Scientist: The target is a DUF5615 domain-containing protein from Bacteria, and the binder is a 66-residue minibinder.

Target sequence: MRFLANENVPAAVVDRLRELGHDVAWIRVENPGWPDRKILQRAVTEDRILITFDKDFGALAFHAGLPASSGIILLRLNASSPEELATRVAAALESSITWAGCFAVVEDDRIRVRPLPGPRA

Starting binder sequence: QQKKREEDDLYIDLFFEDPEALGYPVPPEQDEYYEYPAPGAPEGSYSPAEYRKRLRAIRKKRKKKQ

A model of the two together, with the target as the first chain:
């Protein structure tokens, strides 16, 4: 899959996803300090699923009517280390969940997934 | 801002339980989301009862129109 990792996503997560064969672009390296709207616009333009800890991206997708058709993964995990976080994120992505086009929240005990608003029937 | 973490959790819960309260127009028969168990999550590491209690409080507040 193709991802855009937000600035504060740890290197361990980015590295783990790349080791699994995913195409991961990383805001911390490529677009440091970008505002949320620009980050979301890049995710859509490049067809990348945004990985973030910032719930404000959900609000942008649902309230602002932004074309967030690529998808958003909001991390709400209480991992004790970046390596544990990377392990949990990798395990979540190996499930048969449809991530593209959805707003998904990954929590310690569950993953909740709702399709993003769009022209879909 | 002093309670923004608690408000964030409640706001996220509304995205899934009652998106109309956030202004997202979803027909009632299409108002669904999917919930999956997190891989490797130990049983009892999350309190569903406390979670549901917070959701009930949100729904009551919304219906009372405070």
């Amino acid at each position: 899959m193709r991802f855009l990792a937000n600035e504060n996503v740890p290197a361990a997560v980015v590295d783990r996803l790349r080791e699994l064969g995913h195409d991961v672009a990383w805001i911390r390296v490529e677009n440091p300090g970008w505002p949320d709207r620009k980050i979301l616009q890049r995710a859509v333009t490049e067809d990348r699923i945004l990985i973030t800890f910032d719930k404000d991206f959900g609000a942008l997708a649902f309230h602002a009517g932004l074309p967030a058709s690529s998808g958003i993964i909001l991390l709400r995990l209480n991992a004790s280390s970046p390596e544990e976080l990377a392990t949990r994120v990798a395990a979540a992505l190996e499930s048969s969940i449809t991530w593209a086009g959805c707003f998904a929240v990954v929590e310690d005990d569950r993953i909740r997934v709702r399709p993003l608003p769009g022209p879909r029937a | 801002q002093q309670k923004k973490r608690e408000e964030d959790d409640l706001y996220i819960d509304l995205f899934f339980e009652d998106p109309e309260a956030l202004g997202y127009p979803v027909p009632p028969e299409q108002d669904e989301y999917y919930e999956y168990p997190a891989p490797g999550a130990p049983e009892g590491s999350y309190s569903p009862a406390e979670y549901r209690k917070r959701l009930r409080a949100i729904r009551k507040k919304r219906k009372k129109k405070q």

Colleague: Everything here is computed, not measured: the structures are predicted, and the binding outcomes are judged from the interfaces in them.

Scientist: Thinking about Arg5Lys plus Phe15Lys for the binder, both in helix 1. Arg5 only grazes the target's Arg76 and Asn78, while Phe15 sits against the target's Gly58, Phe62 and Phe103. Worth it?

Colleague: Probably not; binding is predicted to fall, so the starting sequence stays the working design. Neither new side chain settles into a clear position. Lys15 likely hurts by putting a charge where an aromatic ring met the target's Phe62 and Phe103, though the pair was only modelled together.

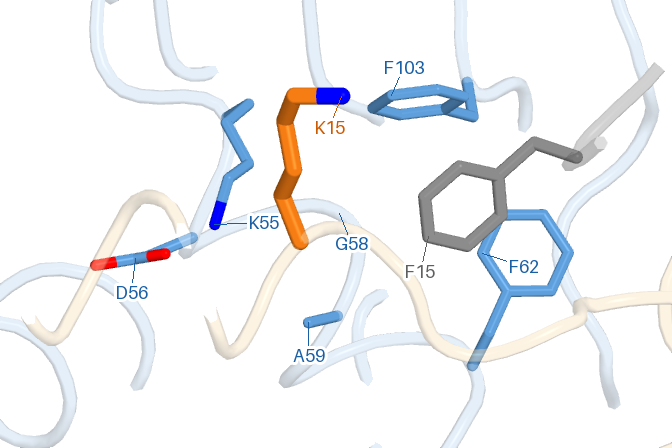
Close-up of Phe15Lys, laid onto the earlier design's pose, with the old side chain gray, the new one orange, and the target's Lys55, Asp56, Gly58, Ala59, Phe62 and Phe103 blue. These views use one predicted model apiece and draw its polar contacts as dashes; the description keeps to bonds found in a majority of the models.

Scientist: Say we engineered Ile12Glu and Ala41Tyr into the binder. Ile12, in helix 1, lies against the target's Leu74, Arg76 and Val105; Ala41, in a loop, touches the target's Asp109. Gain, loss, or no real change in binding?

Colleague: A predicted loss, and the working design stands. The model doesn't place either new side chain reliably. My inference is that a charged Glu12 is a poor partner for the target's nonpolar Leu74 and Val105, even with Arg76 nearby. Tyr41 may contribute too.

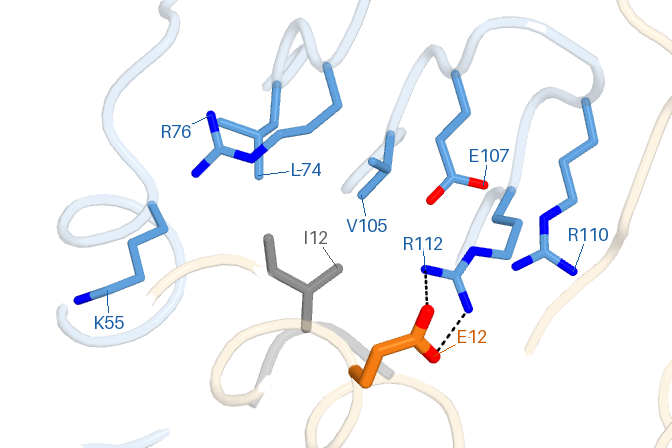
Close-up of Ile12Glu with the target's Lys55, Leu74, Arg76, Val105, Glu107, Arg110 and Arg112.

Scientist: Does combining Asp13Glu with Glu32Lys reduce how well the binder holds onto the target? Asp13, in helix 1, forms a salt bridge with the target's Arg112. Glu32, in a loop, gives a backbone hydrogen bond to the target's Arg114.

Colleague: No, the hold is predicted to be about the same, so neither substitution is kept. Glu13 forms salt bridges with the target's Arg110 and Arg112 but also comes near its Glu107. That like charge may offset the extra pairing. Lys32 makes only slight contact with the target's Arg114 and Pro115.

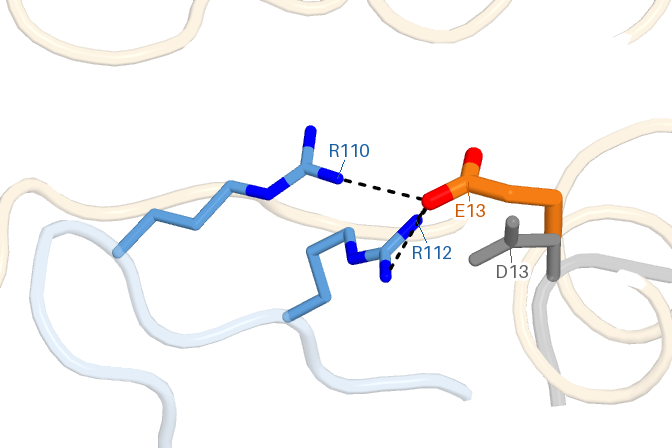
Close-up of Asp13Glu with the target's Arg110 and Arg112.

Scientist: Do Tyr24Asp and Tyr36Gln improve complementarity at the interface with the target? Tyr24, in a loop, covers the target's Phe62. Tyr36, in the binder's strand, lies against the target's Ile97, Ile111 and Val113, and its backbone pairs with that of Ile111.

Colleague: No, binding is predicted to worsen, and both tyrosines stay. The new side chains have no dependable placement. Each substitution swaps an aromatic ring for a smaller, more polar group beside nonpolar target residues, a likely cost at either site, but the two effects can't be separated.

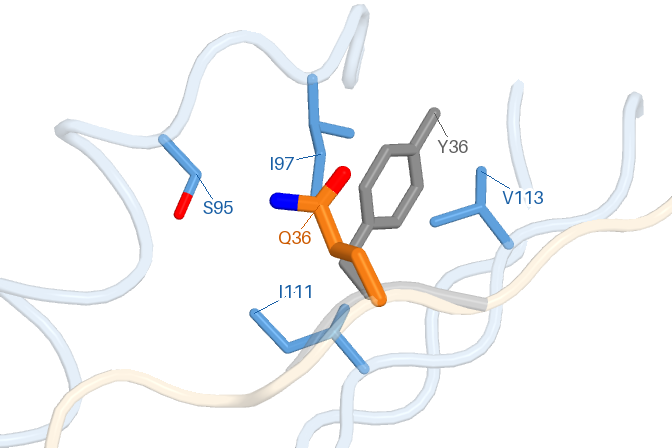
Close-up of Tyr36Gln with the target's Ser95, Ile97, Ile111 and Val113.

Scientist: Back to position 12, thinking about Ile12Trp with Ala41Arg. Ile12 still touches the target's Leu74, Arg76 and Val105, and Ala41 its Asp109. Worth it?

Colleague: Not for binding; no real change is expected, and the working design is untouched. The new contacts are unclear. Trp12 remains largely nonpolar, which may be why this patch tolerates it better than glutamate, although the partner at position 41 differs as well.

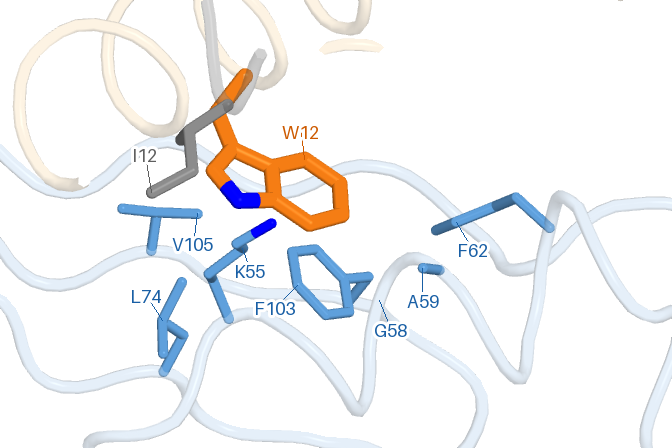
Close-up of Ile12Trp with the target's Lys55, Gly58, Ala59, Phe62, Leu74, Phe103 and Val105.

Scientist: Say we engineered Tyr36Phe and Pro39Tyr into the binder. Tyr36 has the strand contacts you described, with the target's Ile97, Ile111 and Val113. Pro39, in the loop just after, rests on the target's Ala91 and Ala92. Gain, loss, or no real change?

Colleague: No real change is predicted, so neither is carried forward. Both new side chains are placed uncertainly. Phe36 keeps the aromatic ring and drops only the hydroxyl, which suggests the ring matters more than the hydroxyl here.

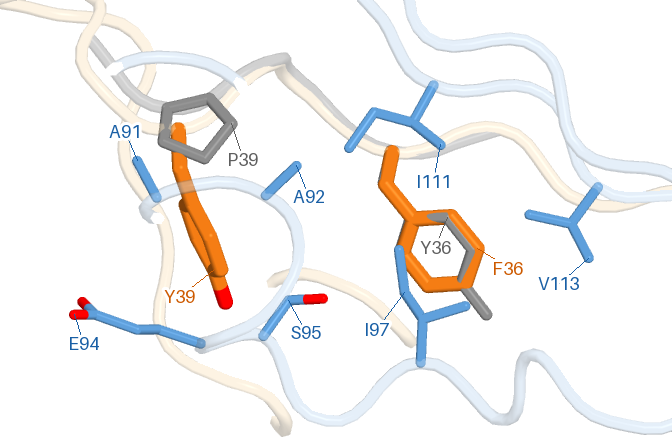
Close-up of Tyr36Phe and Pro39Tyr with the target's Ala91, Ala92, Glu94, Ser95, Ile97, Ile111 and Val113.

Scientist: Does Ala41Arg with Pro42Lys reduce how well the binder holds onto the target? Ala41 touches the target's Asp109, and Pro42, next along the loop, has no steady contact.

Colleague: No, the hold is predicted to be unaffected, and the working design stays put. Arg41 now reaches the target's Arg88 and Asp108; closeness to Arg88 sets two positive charges together, which may cancel any benefit. Lys42 finds no steady partner. Elsewhere, the binder's Phe15 gains the target's Arg114 but loses Gly58, and Tyr46 loses Arg110.

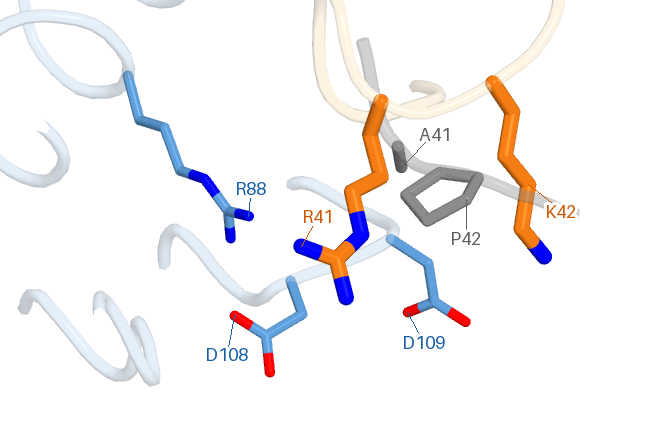
Close-up of Ala41Arg and Pro42Lys with the target's Arg88, Asp108 and Asp109.

Scientist: Do Tyr51Phe and Lys65Arg improve complementarity at the interface? Both lie in helix 2. Tyr51 makes slight contact with the target's Arg110, and Lys65 has no steady contact.

Colleague: No, binding is predicted to be unchanged, and neither is kept. The new positions are uncertain. Both swaps are conservative, one keeping the ring and the other the positive charge, at sites that give the target little to begin with.

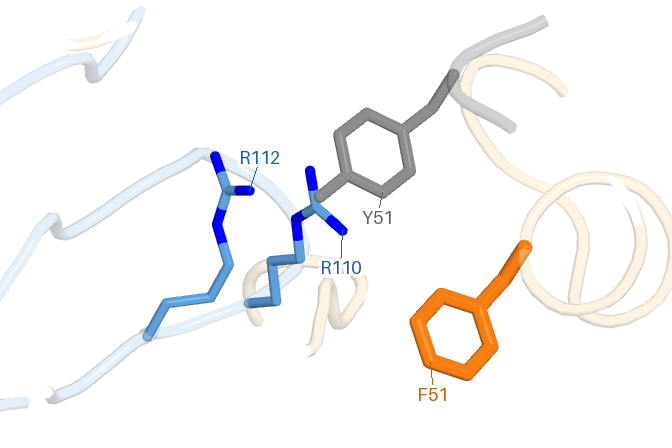
Close-up of Tyr51Phe, laid onto the earlier design's pose, with the target's Arg110 and Arg112.

Scientist: Thinking about Ile12Tyr and Tyr46Arg for the binder. Ile12 has the same three target neighbors, Leu74, Arg76 and Val105. Tyr46, in a loop, lies against the target's Asp109 and Arg110. Worth it?

Colleague: Not for binding; no clear change is expected, and the working design remains the starting one. Neither new side chain is firmly placed. Like tryptophan, Tyr12 brings an uncharged ring, which may suit the target's Leu74 and Val105 well enough.

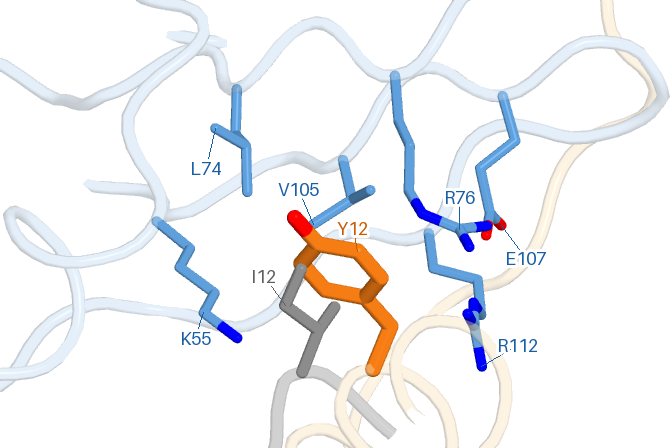
Close-up of Ile12Tyr with the target's Lys55, Leu74, Arg76, Val105, Glu107 and Arg112.

Scientist: Say we engineered Asp9Gln and Phe15Val into the binder, both in helix 1. Asp9 forms a salt bridge with the target's Arg76, and Phe15 contacts the target's Gly58, Phe62 and Phe103. Gain, loss, or no real change?

Colleague: A predicted gain, so both become part of the working design. Gln9 makes light contact with the target's Glu107, Arg110 and Arg112. Val15 still meets Phe62 and Phe103, and its backbone hydrogen-bonds to the target's Arg114. Tyr24 now reaches the target's Gly58 and hydrogen-bonds to the backbone of Ala59. Some helix contacts disappear, including Ile12 with Leu74. Val15 probably works because it stays nonpolar, but the pair shares the credit.

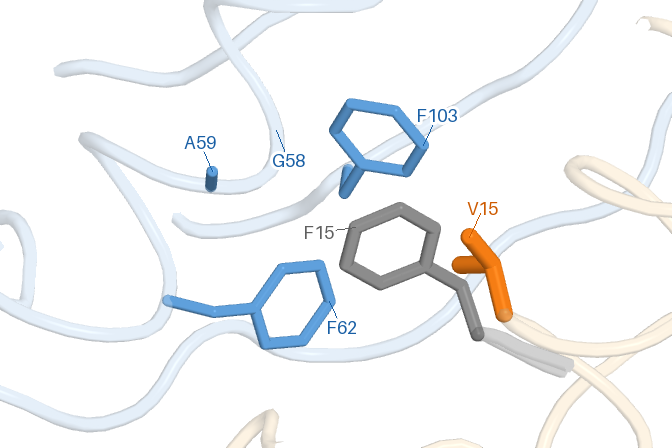
Close-up of Phe15Val with the target's Gly58, Ala59, Phe62 and Phe103.

Scientist: From that new working design, does Gln9Phe with Asp13Glu reduce how well the binder holds on? Gln9 lightly touches the target's Glu107, Arg110 and Arg112, and Asp13 has its salt bridge with Arg112.

Colleague: Yes, the hold is predicted to be much reduced, and Gln9 and Asp13 stay. Neither replacement has a clear pose. A likely problem is Phe9, a nonpolar ring set among charged target residues. Asp13Glu came out even in its earlier pairing, but the background has changed, so it isn't cleared.

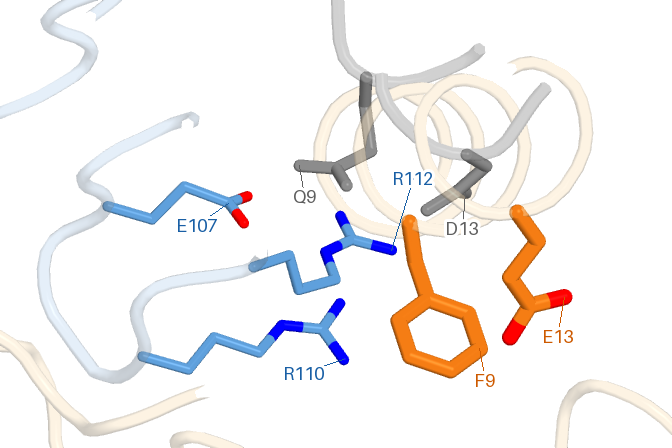
Close-up of Gln9Phe and Asp13Glu, laid onto the earlier design's pose, with the target's Glu107, Arg110 and Arg112.

Scientist: Do Gln9Glu and Tyr36Met improve complementarity? Gln9 has those light contacts with the target's Glu107, Arg110 and Arg112. Tyr36 touches the target's Ile97 and Val113, with its backbone paired to Ile111.

Colleague: No, binding is predicted to worsen, and the working design holds. The new contacts can't be read with confidence. Met36 is nonpolar but lacks the ring that tyrosine and phenylalanine share, a plausible cost, while Glu9 may also play a part.

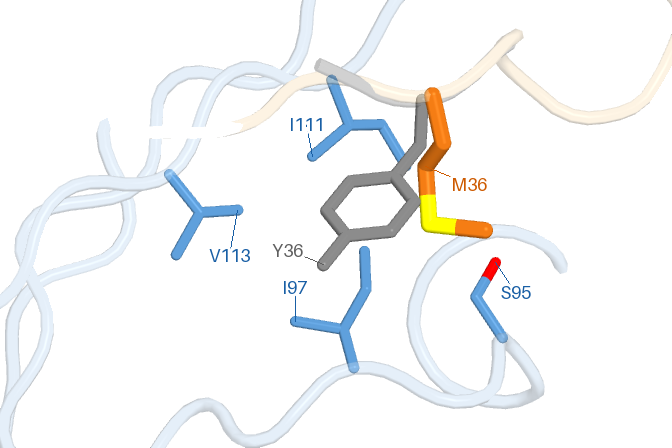
Close-up of Tyr36Met with the target's Ser95, Ile97, Ile111 and Val113.

Scientist: Thinking about Tyr24Asn and Glu35Asp. Tyr24 now covers the target's Gly58, Ala59 and Phe62 and hydrogen-bonds to the backbone of Ala59. Glu35, in the strand, lies along the target's Arg110 and Arg112, with a salt bridge to Arg110. Worth it?

Colleague: Probably not; binding is predicted to fall, and both original residues remain. The replacements aren't confidently placed. Asn24 is small and polar, so it likely can't replace the ring against Phe62. Asp35 keeps the charge on a shorter side chain, and its share of the loss is unknown.

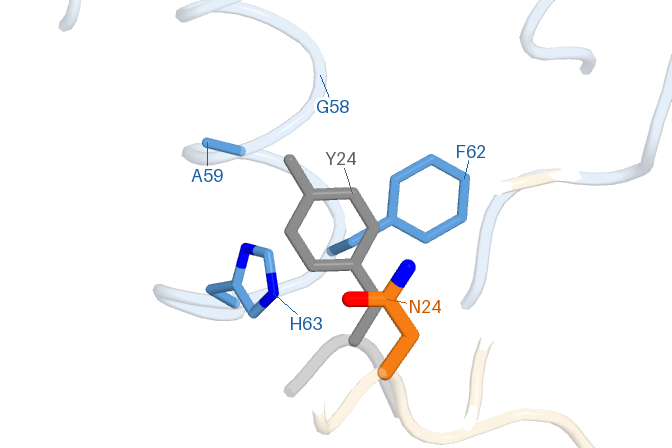
Close-up of Tyr24Asn with the target's Gly58, Ala59, Phe62 and His63.

Scientist: Say we engineered Asp13Asn and Pro37Gln into the binder. Asp13 has the salt bridge with the target's Arg112; Pro37, in the strand, just grazes the target's Asp109 and Arg110. Gain, loss, or no real change?

Colleague: A large predicted gain, and both join the working design. Asn13 trades the salt bridge for a hydrogen bond to Arg112, so a polar, uncharged group can evidently serve in the model. Gln37 touches the same residues as lightly as before. Gln9 gains a hydrogen bond to the target's Glu107, and Pro39 a backbone one to Arg88, while Pro25 loses His63. These mixed changes don't fully explain so large a gain.

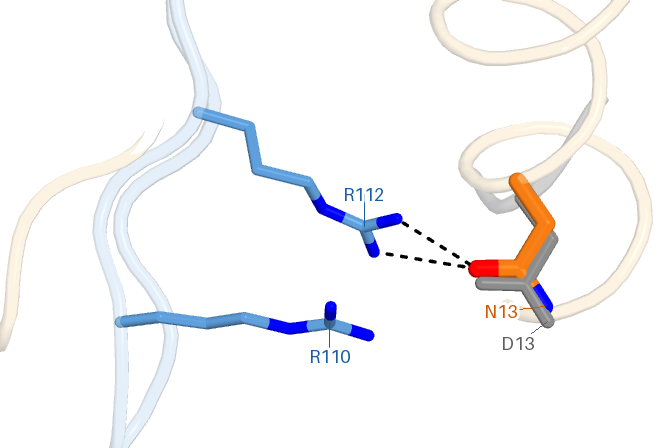
Close-up of Asp13Asn with the target's Arg110 and Arg112.

Scientist: Does Glu43Pro with Tyr51His reduce how well the binder holds onto the target? Glu43 is in a loop and Tyr51 in helix 2, and neither has a steady target contact now.

Colleague: Yes, the hold is predicted to be much reduced, so both are dropped. The new residues don't make steady contact either. Elsewhere, Val26 loses the target's Arg114 and Pro39 its backbone bond to Arg88, while Pro25 regains His63. Those shifts don't adequately explain the size of the drop.

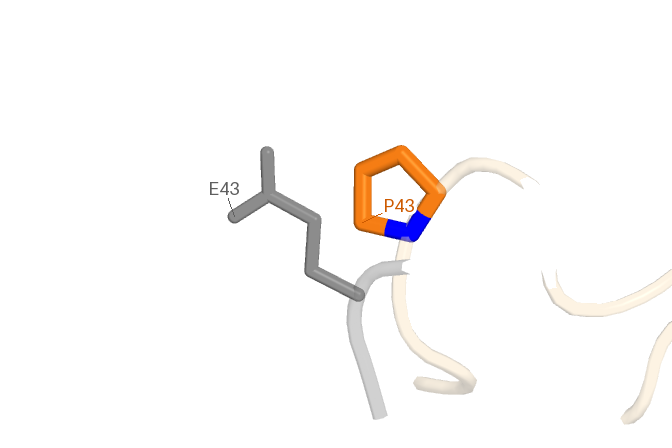
Close-up of Glu43Pro, with no target residue close enough to be drawn.

Scientist: Does Glu43Pro improve complementarity if it comes with Ser47Asn instead? Ser47 is in the same loop region, and neither old residue steadily touches the target.

Colleague: Yes, binding is predicted to improve, and both are kept. Pro43 and Asn47 still make no steady contact; the one gain is Pro25 against the target's His63. The contacts don't explain the improvement. Since Glu43Pro appears in both pairings, Tyr51His, or its combination with Pro43, is the likelier source of the previous drop.

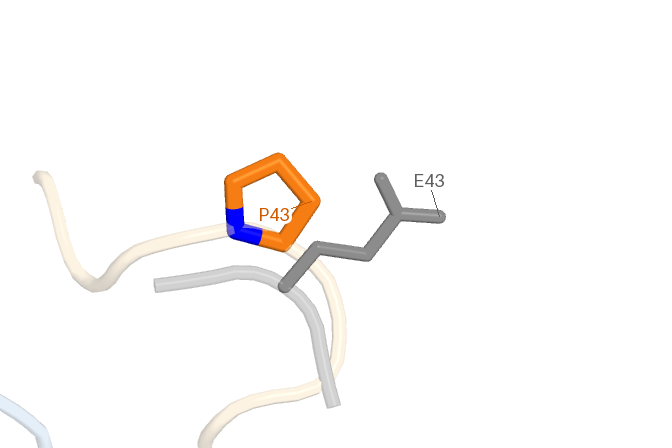
Close-up of Glu43Pro, with no target residue close enough to be drawn.

Scientist: So which design comes out best overall?

Colleague: This last working design, with Asp9Gln, Asp13Asn, Phe15Val, Pro37Gln, Glu43Pro and Ser47Asn. It is predicted to bind far better than the start.

Final binder sequence: QQKKREEDQLYINLVFEDPEALGYPVPPEQDEYYEYQAPGAPPGSYNPAEYRKRLRAIRKKRKKKQ

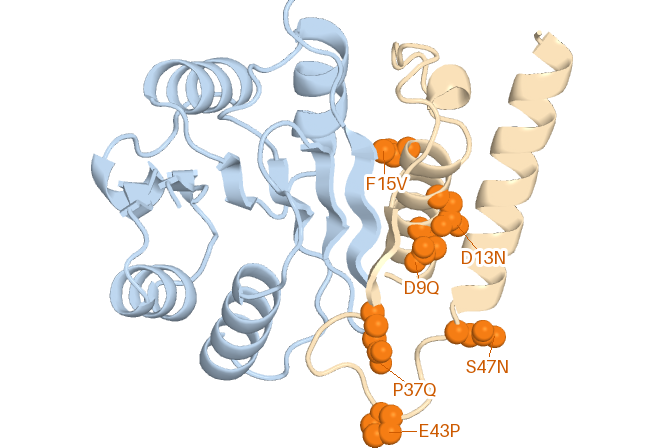
The whole final complex, with the target pale blue, the binder pale orange, and the side chains that differ from the start shown as orange spheres.

Scientist: What does this target want from a binder?

Colleague: The predictions favor nonpolar side chains on helix 1 at positions 12 and 15, facing the target's Val105, Phe62 and Phe103. Isoleucine, tryptophan and tyrosine all look acceptable at 12, and valine does well at 15; charge at either site accompanies a loss. Phe16 adds a broad nonpolar contact but was never varied.

Tyrosine is favored at 24, over the target's Phe62, and an aromatic ring at 36, against Ile97 and Val113. The backbones of Tyr34, Tyr36 and Ala38 also pair with the target's Val113, Ile111 and Asp109.

Near the target's Arg110, Arg112 and Glu107, polar groups suit: Gln9, Asn13 and the acidic Glu35. Avoid a nonpolar ring at 9, and be wary of extra negative charge near Glu107. Asp8 offers salt bridges to Lys55 and Arg76, though it too is untested.

Most of these lessons come from paired substitutions, so they are leanings, not proofs. And positions 43, 47 and 51 are a reminder that residues without steady target contact can still shift the prediction.